# Fitting a helical minibinder to a glycosyl-hydrolase domain

A phenylalanine on a strand of the target offers a binder both an aromatic ring to lean against and a backbone to hydrogen-bond with. It belongs to a glycosyl-hydrolase 97 C-terminal oligomerisation domain-containing protein from a Bacteroidota bacterium, here paired with a 67-residue minibinder. However reasonable they look, all structures and binding effects below are computed rather than measured.

Target sequence: MDYTPGGYSNNTYDHLTTYGFELALTVILETGIMHHADTPGQTLGLPPYAVDFLKNVPVVWEETKFLAGYPGKDVVIARKNGKRWYIAGVNGENMEKELSIDLARLGTVPANIVLIIDGDGPRDLQSTEISPVDGKLNIRLQPYGGFTGSWE

Starting binder: SKEDEAIIQKMARHIEGQVEYFEKNKINEDERMALRVLAEILKRRLKAQGAHPEFIERLDKILEKLQ

Co-folded model of the target and the binder:
Amino acid sequence: MDYTPGGYSNNTYDHLTTYGFELALTVILETGIMHHADTPGQTLGLPPYAVDFLKNVPVVWEETKFLAGYPGKDVVIARKNGKRWYIAGVNGENMEKELSIDLARLGTVPANIVLIIDGDGPRDLQSTEISPVDGKLNIRLQPYGGFTGSWE
Amino acid sequence: SKEDEAIIQKMARHIEGQVEYFEKNKINEDERMALRVLAEILKRRLKAQGAHPEFIERLDKILEKLQ
Repeated sequence: MDYTPGGYSNNTYDHLTTYGFELALTVILETGIMHHADTPGQTLGLPPYAVDFLKNVPVVWEETKFLAGYPGKDVVIARKNGKRWYIAGVNGENMEKELSIDLARLGTVPANIVLIIDGDGPRDLQSTEISPVDGKLNIRLQPYGGFTGSWE
Repeated sequence: SKEDEAIIQKMARHIEGQVEYFEKNKINEDERMALRVLAEILKRRLKAQGAHPEFIERLDKILEKLQ
């Protein structure tokens, strides 16, 4: 009798993307997950700061800067609309990853960044303010995770 | 999972639309690079999860256009 109880339930983190990854794509792509966030059943699971972000993220960009990335591993870009910059990145690997993203390439370095990033699980988010250190934004990403940030 | 696969298929459709737009219009090189890296990320994920070959072929066509 071949019975494998419980062991396979420990694979709850075998998912293709996190919410942080999906939010990041609203900056990297056009608003590819907007329809999901605008649907009542879909937005009910999102925290207020994530709903606010989705309602305000631009669909038209005046500047785009590729900041970091290797094919198949990770990508980070920054985009500008009006006075506001947005930064977003995704981790394409099945391991936690640290990135040190040089913001000096944007011409100015913000004092503070409003960040939305993955929480403890793939469907969890958190929001915080972070200050760059020596012109660099230091981010720890979950496996297959992502982040967004913004400033003026 | 089935939900995750559907989400990635939606992402691929959006990339296709942007690539088709860029084929007819001036493309920003930073955006071209970002789309290429992202498409490679999605392709690796779908391969690792054993996704249906049609979705892999879709991303390969995208990558071919992005060089």

The binder's first helix lies along target Leu16, Leu25 and Leu29, while its second runs from that phenylalanine, target Phe66, past the Tyr70 to Asp74 turn and on to Tyr144. Each trial mutates the parent sequence, the best design so far, and is judged against it. Residues belong to the binder unless identified as the target's.

## The target's turn and the first helix

In trial 1, Ile41→Tyr gives a far poorer predicted binder. Isoleucine on the second helix fits against target Gly72, Lys73, Asp74 and Gly92, whereas the tyrosine variant cannot be placed reliably. Glycines let a side chain come close to the target's backbone, and there is probably too little room for a phenol ring.

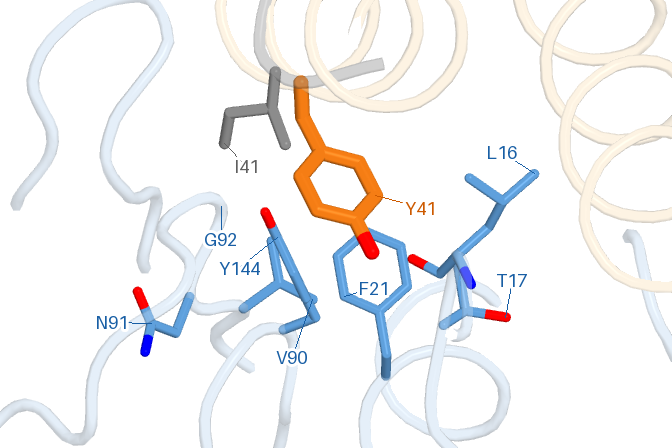
Ile41→Tyr overlaid on the parent's pose, with the old side chain gray, the new one orange, and target residues including Phe21, Gly92 and Tyr144 blue. The close-ups each come from a single predicted structure, whose polar contacts are dashed; the text follows the consensus of the predictions, so the two can differ.

Trial 2, Glu5→Trp, is predicted to weaken binding. The glutamate, on the first helix, has no lasting partner on the target, while the tryptophan reaches target Leu16. The added hydrophobic contact does not explain the loss, and Glu5 stays.

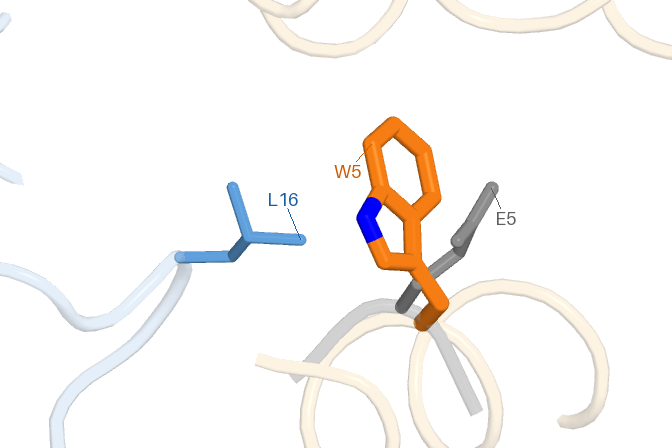
Glu5→Trp beside target Leu16.

His14→Lys ranks better in trial 3 and enters the parent sequence. This first-helix position trades contact with target Gly32 for contact with neighbouring Thr31. A flexible chain with a charged tip may suit this loop better than a rigid imidazole ring.

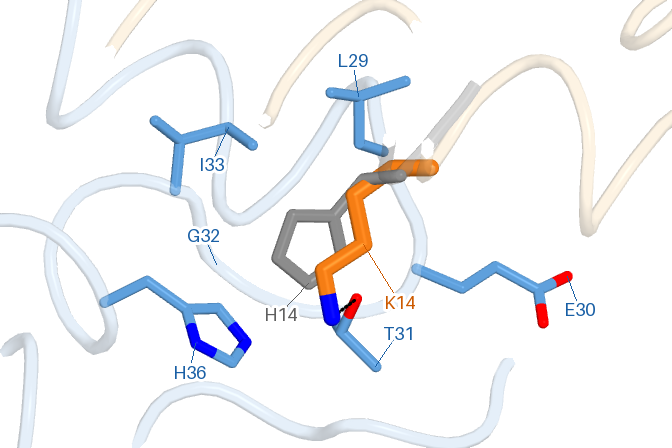
His14→Lys with target Leu29 through Ile33 and His36.

Trial 4 makes Ile41→Tyr in the new parent sequence, and it ranks far worse. Once more, isoleucine's fit against the target's turn and Gly92 gives way to a complex with no dependable arrangement. Lys14 does not rescue the substitution.

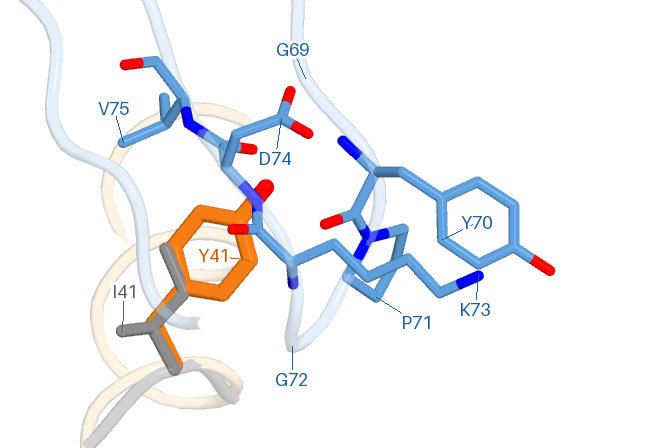
Ile41→Tyr overlaid on the parent's pose, with target Gly69 through Val75.

## Around target Leu16 and Tyr144

Trial 5 combines Lys14→Gly with Arg45→Glu and is predicted to weaken binding greatly. Glycine gives up target Thr31 and only grazes target Leu29 and Ile33. On the second helix, Glu45 still meets target Tyr144 and now hydrogen-bonds to it, but loses arginine's packing and backbone hydrogen bond at target Leu16. A new bond from Arg44 to the backbone of target Gly92 does not compensate. Either mutation could be responsible, since glycine tends to destabilise helices and a carboxylate cannot donate a hydrogen bond to a carbonyl.

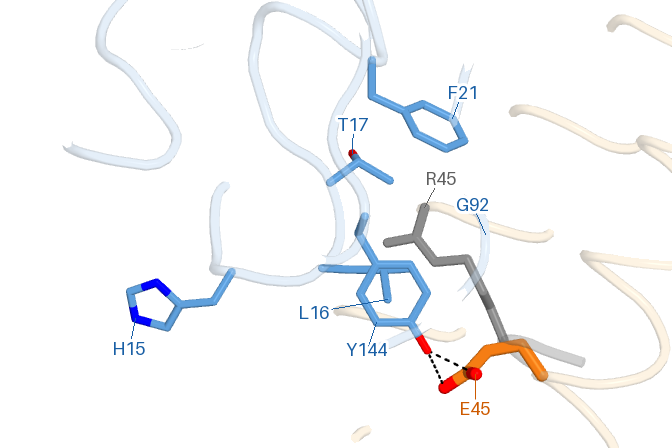
Arg45→Glu near target His15, Leu16 and Tyr144.

With Arg45→Asn and Gln49→Asn, trial 6 yields a poorer predicted binder. Asn45 retains the backbone bond to target Leu16 and the contact with target Tyr144, but no longer rests against the leucine. Position 49 moves from target Tyr13 to Leu16. The shorter side chains may cover these loops less well, though their effects cannot be separated.

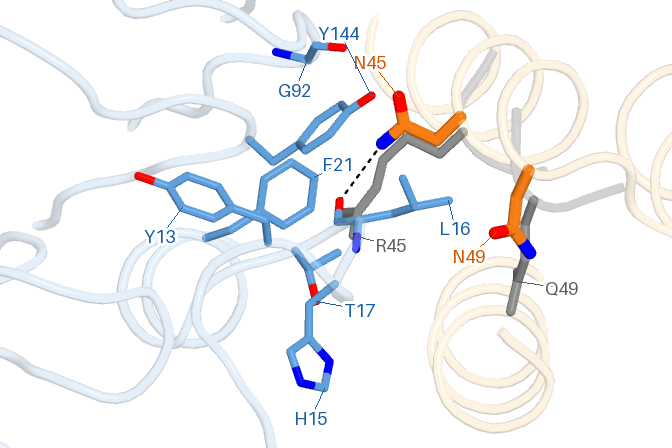
Arg45→Asn and Gln49→Asn with target Tyr13, Leu16 and Tyr144.

Glu3→Gln, in trial 7, leaves predicted binding essentially unchanged. Neither side chain engages the target consistently from the start of the first helix, so removing the charge seems to matter little. The parent sequence keeps Glu3.

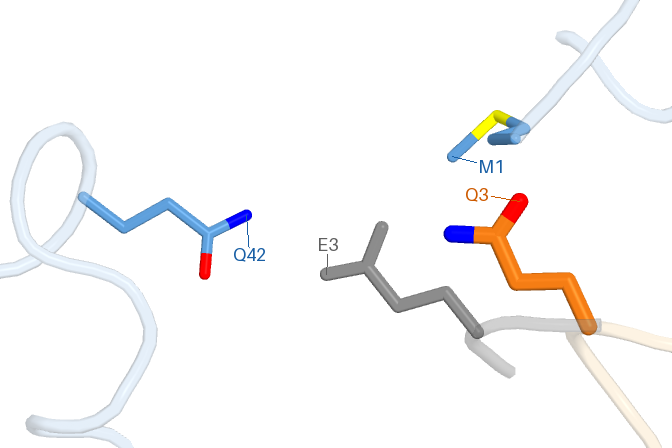
Glu3→Gln with target Met1 and Gln42.

## The second helix and the target's strands

Trial 8 pairs Leu38→Val with Glu40→Met and ranks worse. Position 38 still touches target Leu25 and Leu29, position 40 still touches target Pro71, and Glu31 gains contact with target Thr64. These contacts do not account for the decline. Valine's shorter reach and lower helix propensity could contribute, as could replacing a charge with a hydrophobic methionine.

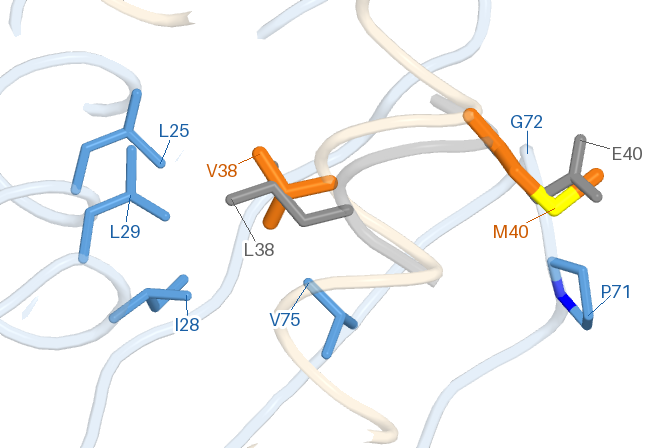
Leu38→Val and Glu40→Met with target Leu25, Leu29 and Pro71.

Together, Glu31→Trp and Ala34→Val are predicted to weaken binding in trial 9. Tryptophan replaces a salt bridge to target Arg79 with packing against target Phe66, Ile77 and Arg79. Valine keeps alanine's contact with target Phe66 and adds Val75 and Ile77. However, the binder shifts, and Asp30 loses its hold on target Thr64, Lys65 and the Phe66 backbone. The combined bulk probably levers this end of the helix off the strand.

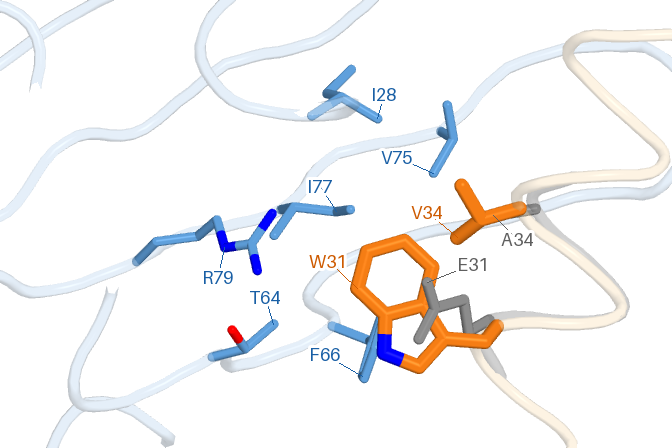
Glu31→Trp and Ala34→Val near target Phe66, Ile77 and Arg79, with the parent overlaid on the new pose.

Trial 10 reverses a charge with Glu31→Lys and ranks about the same, so glutamate stays. Glu31 pairs with target Arg79 while lying near the like-charged target Glu30; lysine pairs with that glutamate while lying near the arginine. Between opposite charges, either residue apparently receives a similar mix of attraction and repulsion.

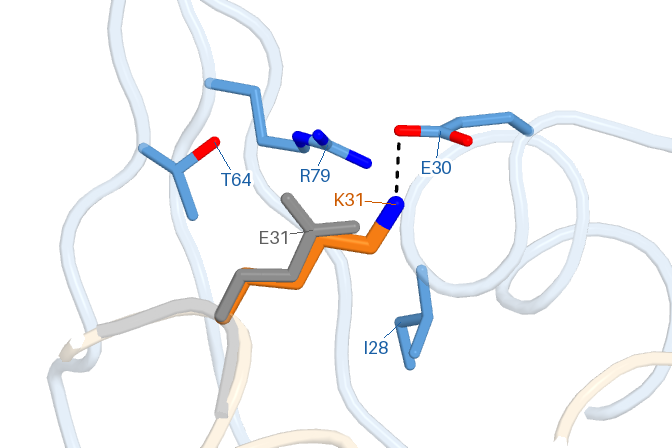
Glu31→Lys with target Glu30, Thr64 and Arg79.

## The flank from target Leu16 to Leu29

In trial 11, Ile8→Met produces a better predicted binder and is carried forward. Isoleucine only brushes target Leu16, and methionine has no persistent target contact. Elsewhere, Asp4 gains hydrogen bonds to the backbone and side chain of target Thr17, Glu31 meets target Thr64, and Arg45 lets go of target Leu16. Any benefit appears indirect, perhaps through methionine's greater helix propensity or altered packing within the binder.

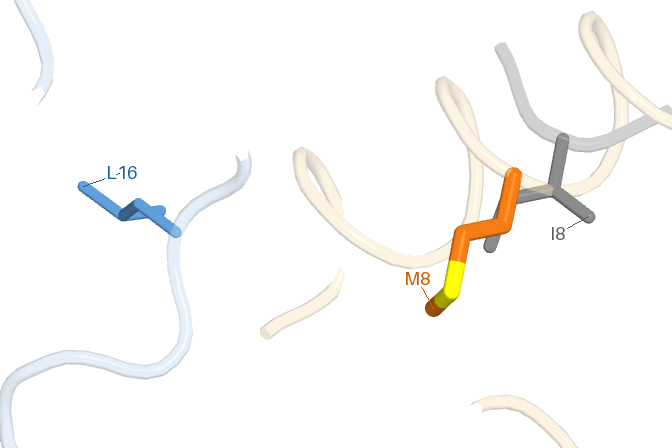
Ile8→Met with target Leu16.

Trial 12 introduces Gln18→Ile and Met33→Arg, a pair that is predicted to strengthen binding and joins the parent sequence. Position 18 exchanges packing and a backbone hydrogen bond at target Glu30 for hydrophobic contact with target Leu29. Arg33 lies against target Phe66, as methionine did. The binder also repositions: Ile7 reaches target Leu16, and Lys14 meets target Leu25 and forms a salt bridge with target Glu22, while Asp4 leaves target Leu16 and Thr17. Better seating of the first helix is a plausible cause, but neither mutation can be credited alone.

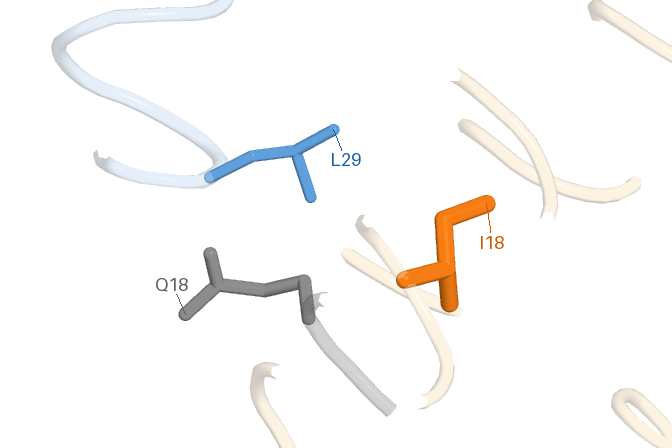
Gln18→Ile beside target Leu29, with the parent overlaid on the new pose.

The combination of Glu40→Met and His52→Tyr ranks worse in trial 13. Position 40 remains against target Pro71, and loop position 52 has no stable target partner in either form. The binder nevertheless moves. Asp4 and Met8 take over target Leu16 from Ile7, and Lys14 loses target Glu22 and Leu25. That rearrangement may be the cost, though its trigger is unclear.

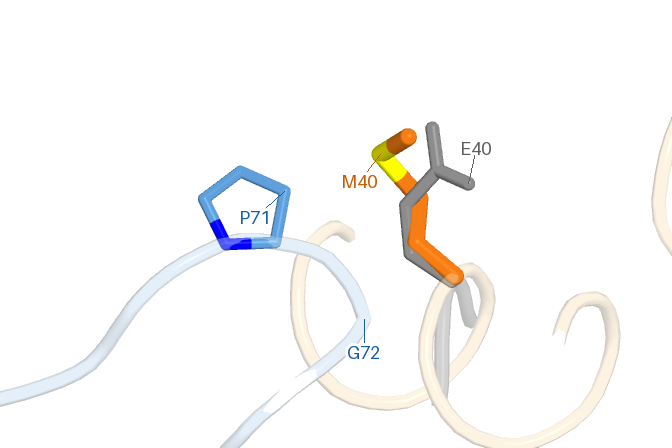
Glu40→Met with target Pro71 and Gly72.

Met11→Phe with His52→Tyr makes a poorer predicted binder in trial 14. Met11 has no regular target contact in this parent sequence, whereas phenylalanine reaches target Leu25 and Ile33. Tyr52 just skims target Leu16. The new contacts leave the result unexplained, and neither mutation is kept.

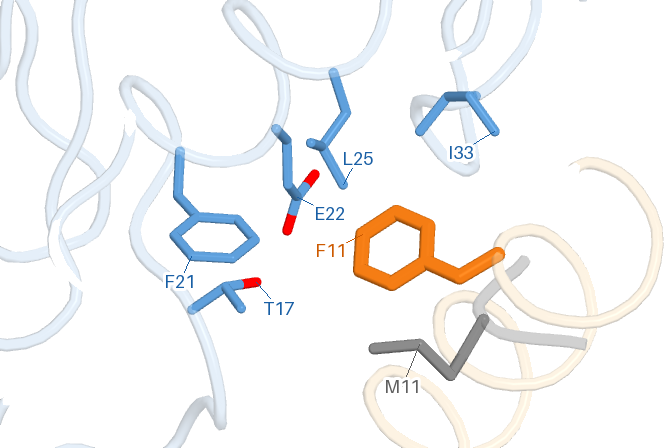
Met11→Phe near target Phe21, Leu25 and Ile33, with the parent overlaid on the new pose.

Trial 15, Ile7→Val, ranks about level with the parent sequence, which keeps isoleucine. Both side chains nestle against target Tyr13 and Leu16, suggesting that the extra carbon contributes little.

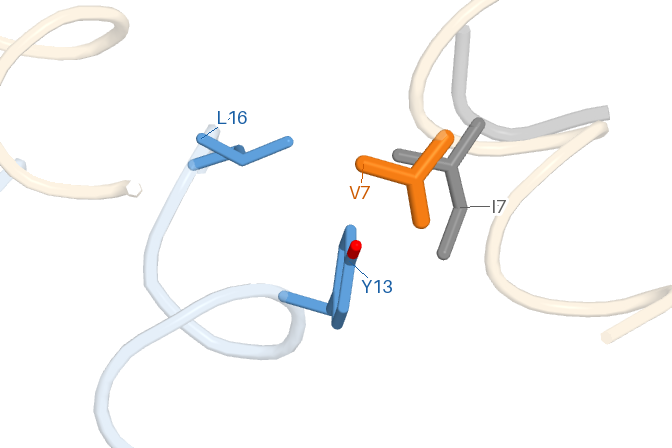
Ile7→Val beside target Tyr13 and Leu16.

## Target Phe66 and the charged margins

Ala34→Leu is predicted to weaken binding sharply in trial 16. Alanine's methyl group sits against target Phe66, while the leucine variant finds no convincing placement. Together with the shift seen when valine accompanies Trp31, this suggests that the second helix passes too close to the strand to accept more bulk.

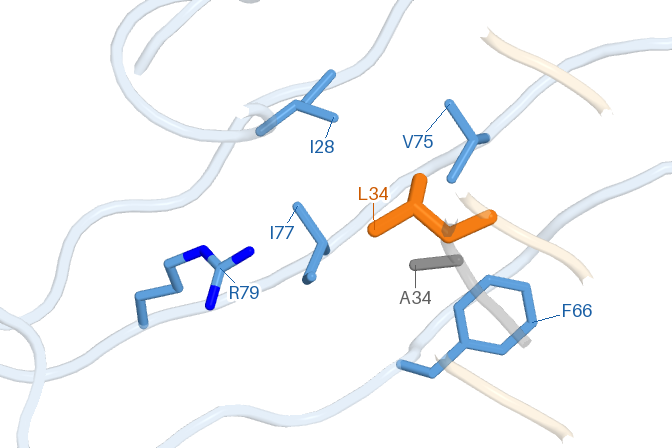
Ala34→Leu with target Phe66, Val75 and Ile77.

In trial 17, Lys10→Arg and Glu54→Asp make no appreciable difference to predicted binding, and neither is adopted. Both preserve charge. Position 10 remains near the similarly positive target Arg123, and position 54, on the third helix, stays out of the interface.

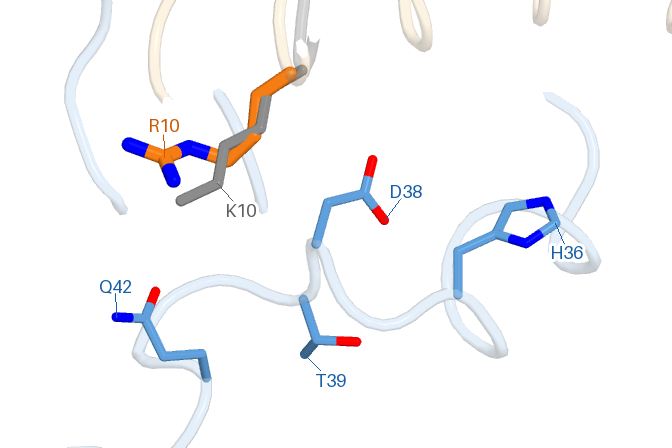
Lys10→Arg with target His36, Asp38, Thr39 and Gln42.

Trial 18 couples Tyr21→Asp with His52→Tyr and ranks worse. Tyr21, on the first helix, lies over target Leu29 and Glu30 and hydrogen-bonds to target Arg79. The short aspartate keeps none of this, and position 52 remains without a steady partner. As the binder shifts, Ile7 loses target Leu16 and Lys14 loses target Glu22 and Leu25. Removing the ring is a likely cause, but His52→Tyr, never tested alone, appears only in variants that rank worse and may share the blame.

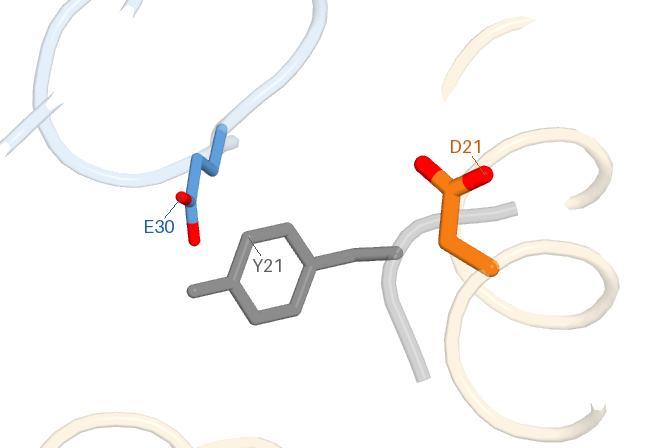
Tyr21→Asp near target Glu30, with the parent overlaid on the new pose.

## The whole interface

The best design carries Ile8→Met, His14→Lys, Gln18→Ile and Met33→Arg. It is a far better predicted binder than the starting sequence, and its interface is modelled with confidence.

Final binder: SKEDEAIMQKMARKIEGIVEYFEKNKINEDERRALRVLAEILKRRLKAQGAHPEFIERLDKILEKLQ

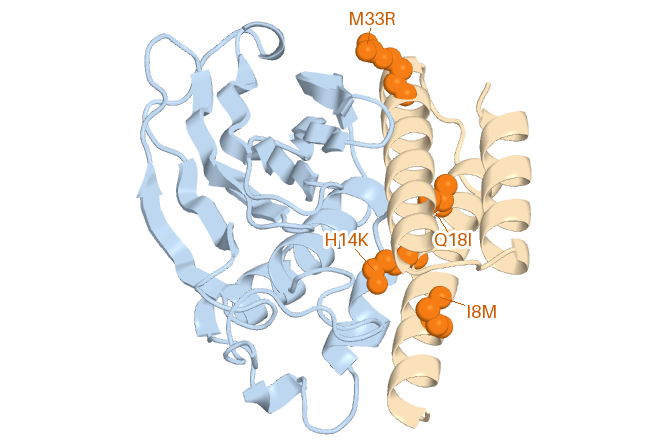
The final complex, with the target pale blue, the binder pale orange, and side chains that differ from the start as orange spheres.

The predictions favor a second helix that fits closely. A small Ala34 sits against target Phe66, and an aliphatic Ile41 lies among target Phe21, Gly92 and the turn, with hydrophobic Val37 and Leu38 between them. Polar residues secure the ends: Asp30 at the target's Phe66 backbone and Arg105, Arg44 at target Gly72 and Glu93, and the long Arg45 and Gln49 around target Leu16. Position 31 accepts either charge.

On the first helix, they favor isoleucine or valine at position 7, a lysine at 14 within reach of target Glu22, and Ile18 and Tyr21 over target Leu29. The support for Ile18 is shared with Arg33, and Met8 seems to help indirectly. They argue most strongly against tyrosine at 41, leucine at 34, and glycine at 14 combined with glutamate at 45. Extra aromatic bulk also calls for caution, since variants with new rings at 5, 11 or 31 gain contacts yet rank worse.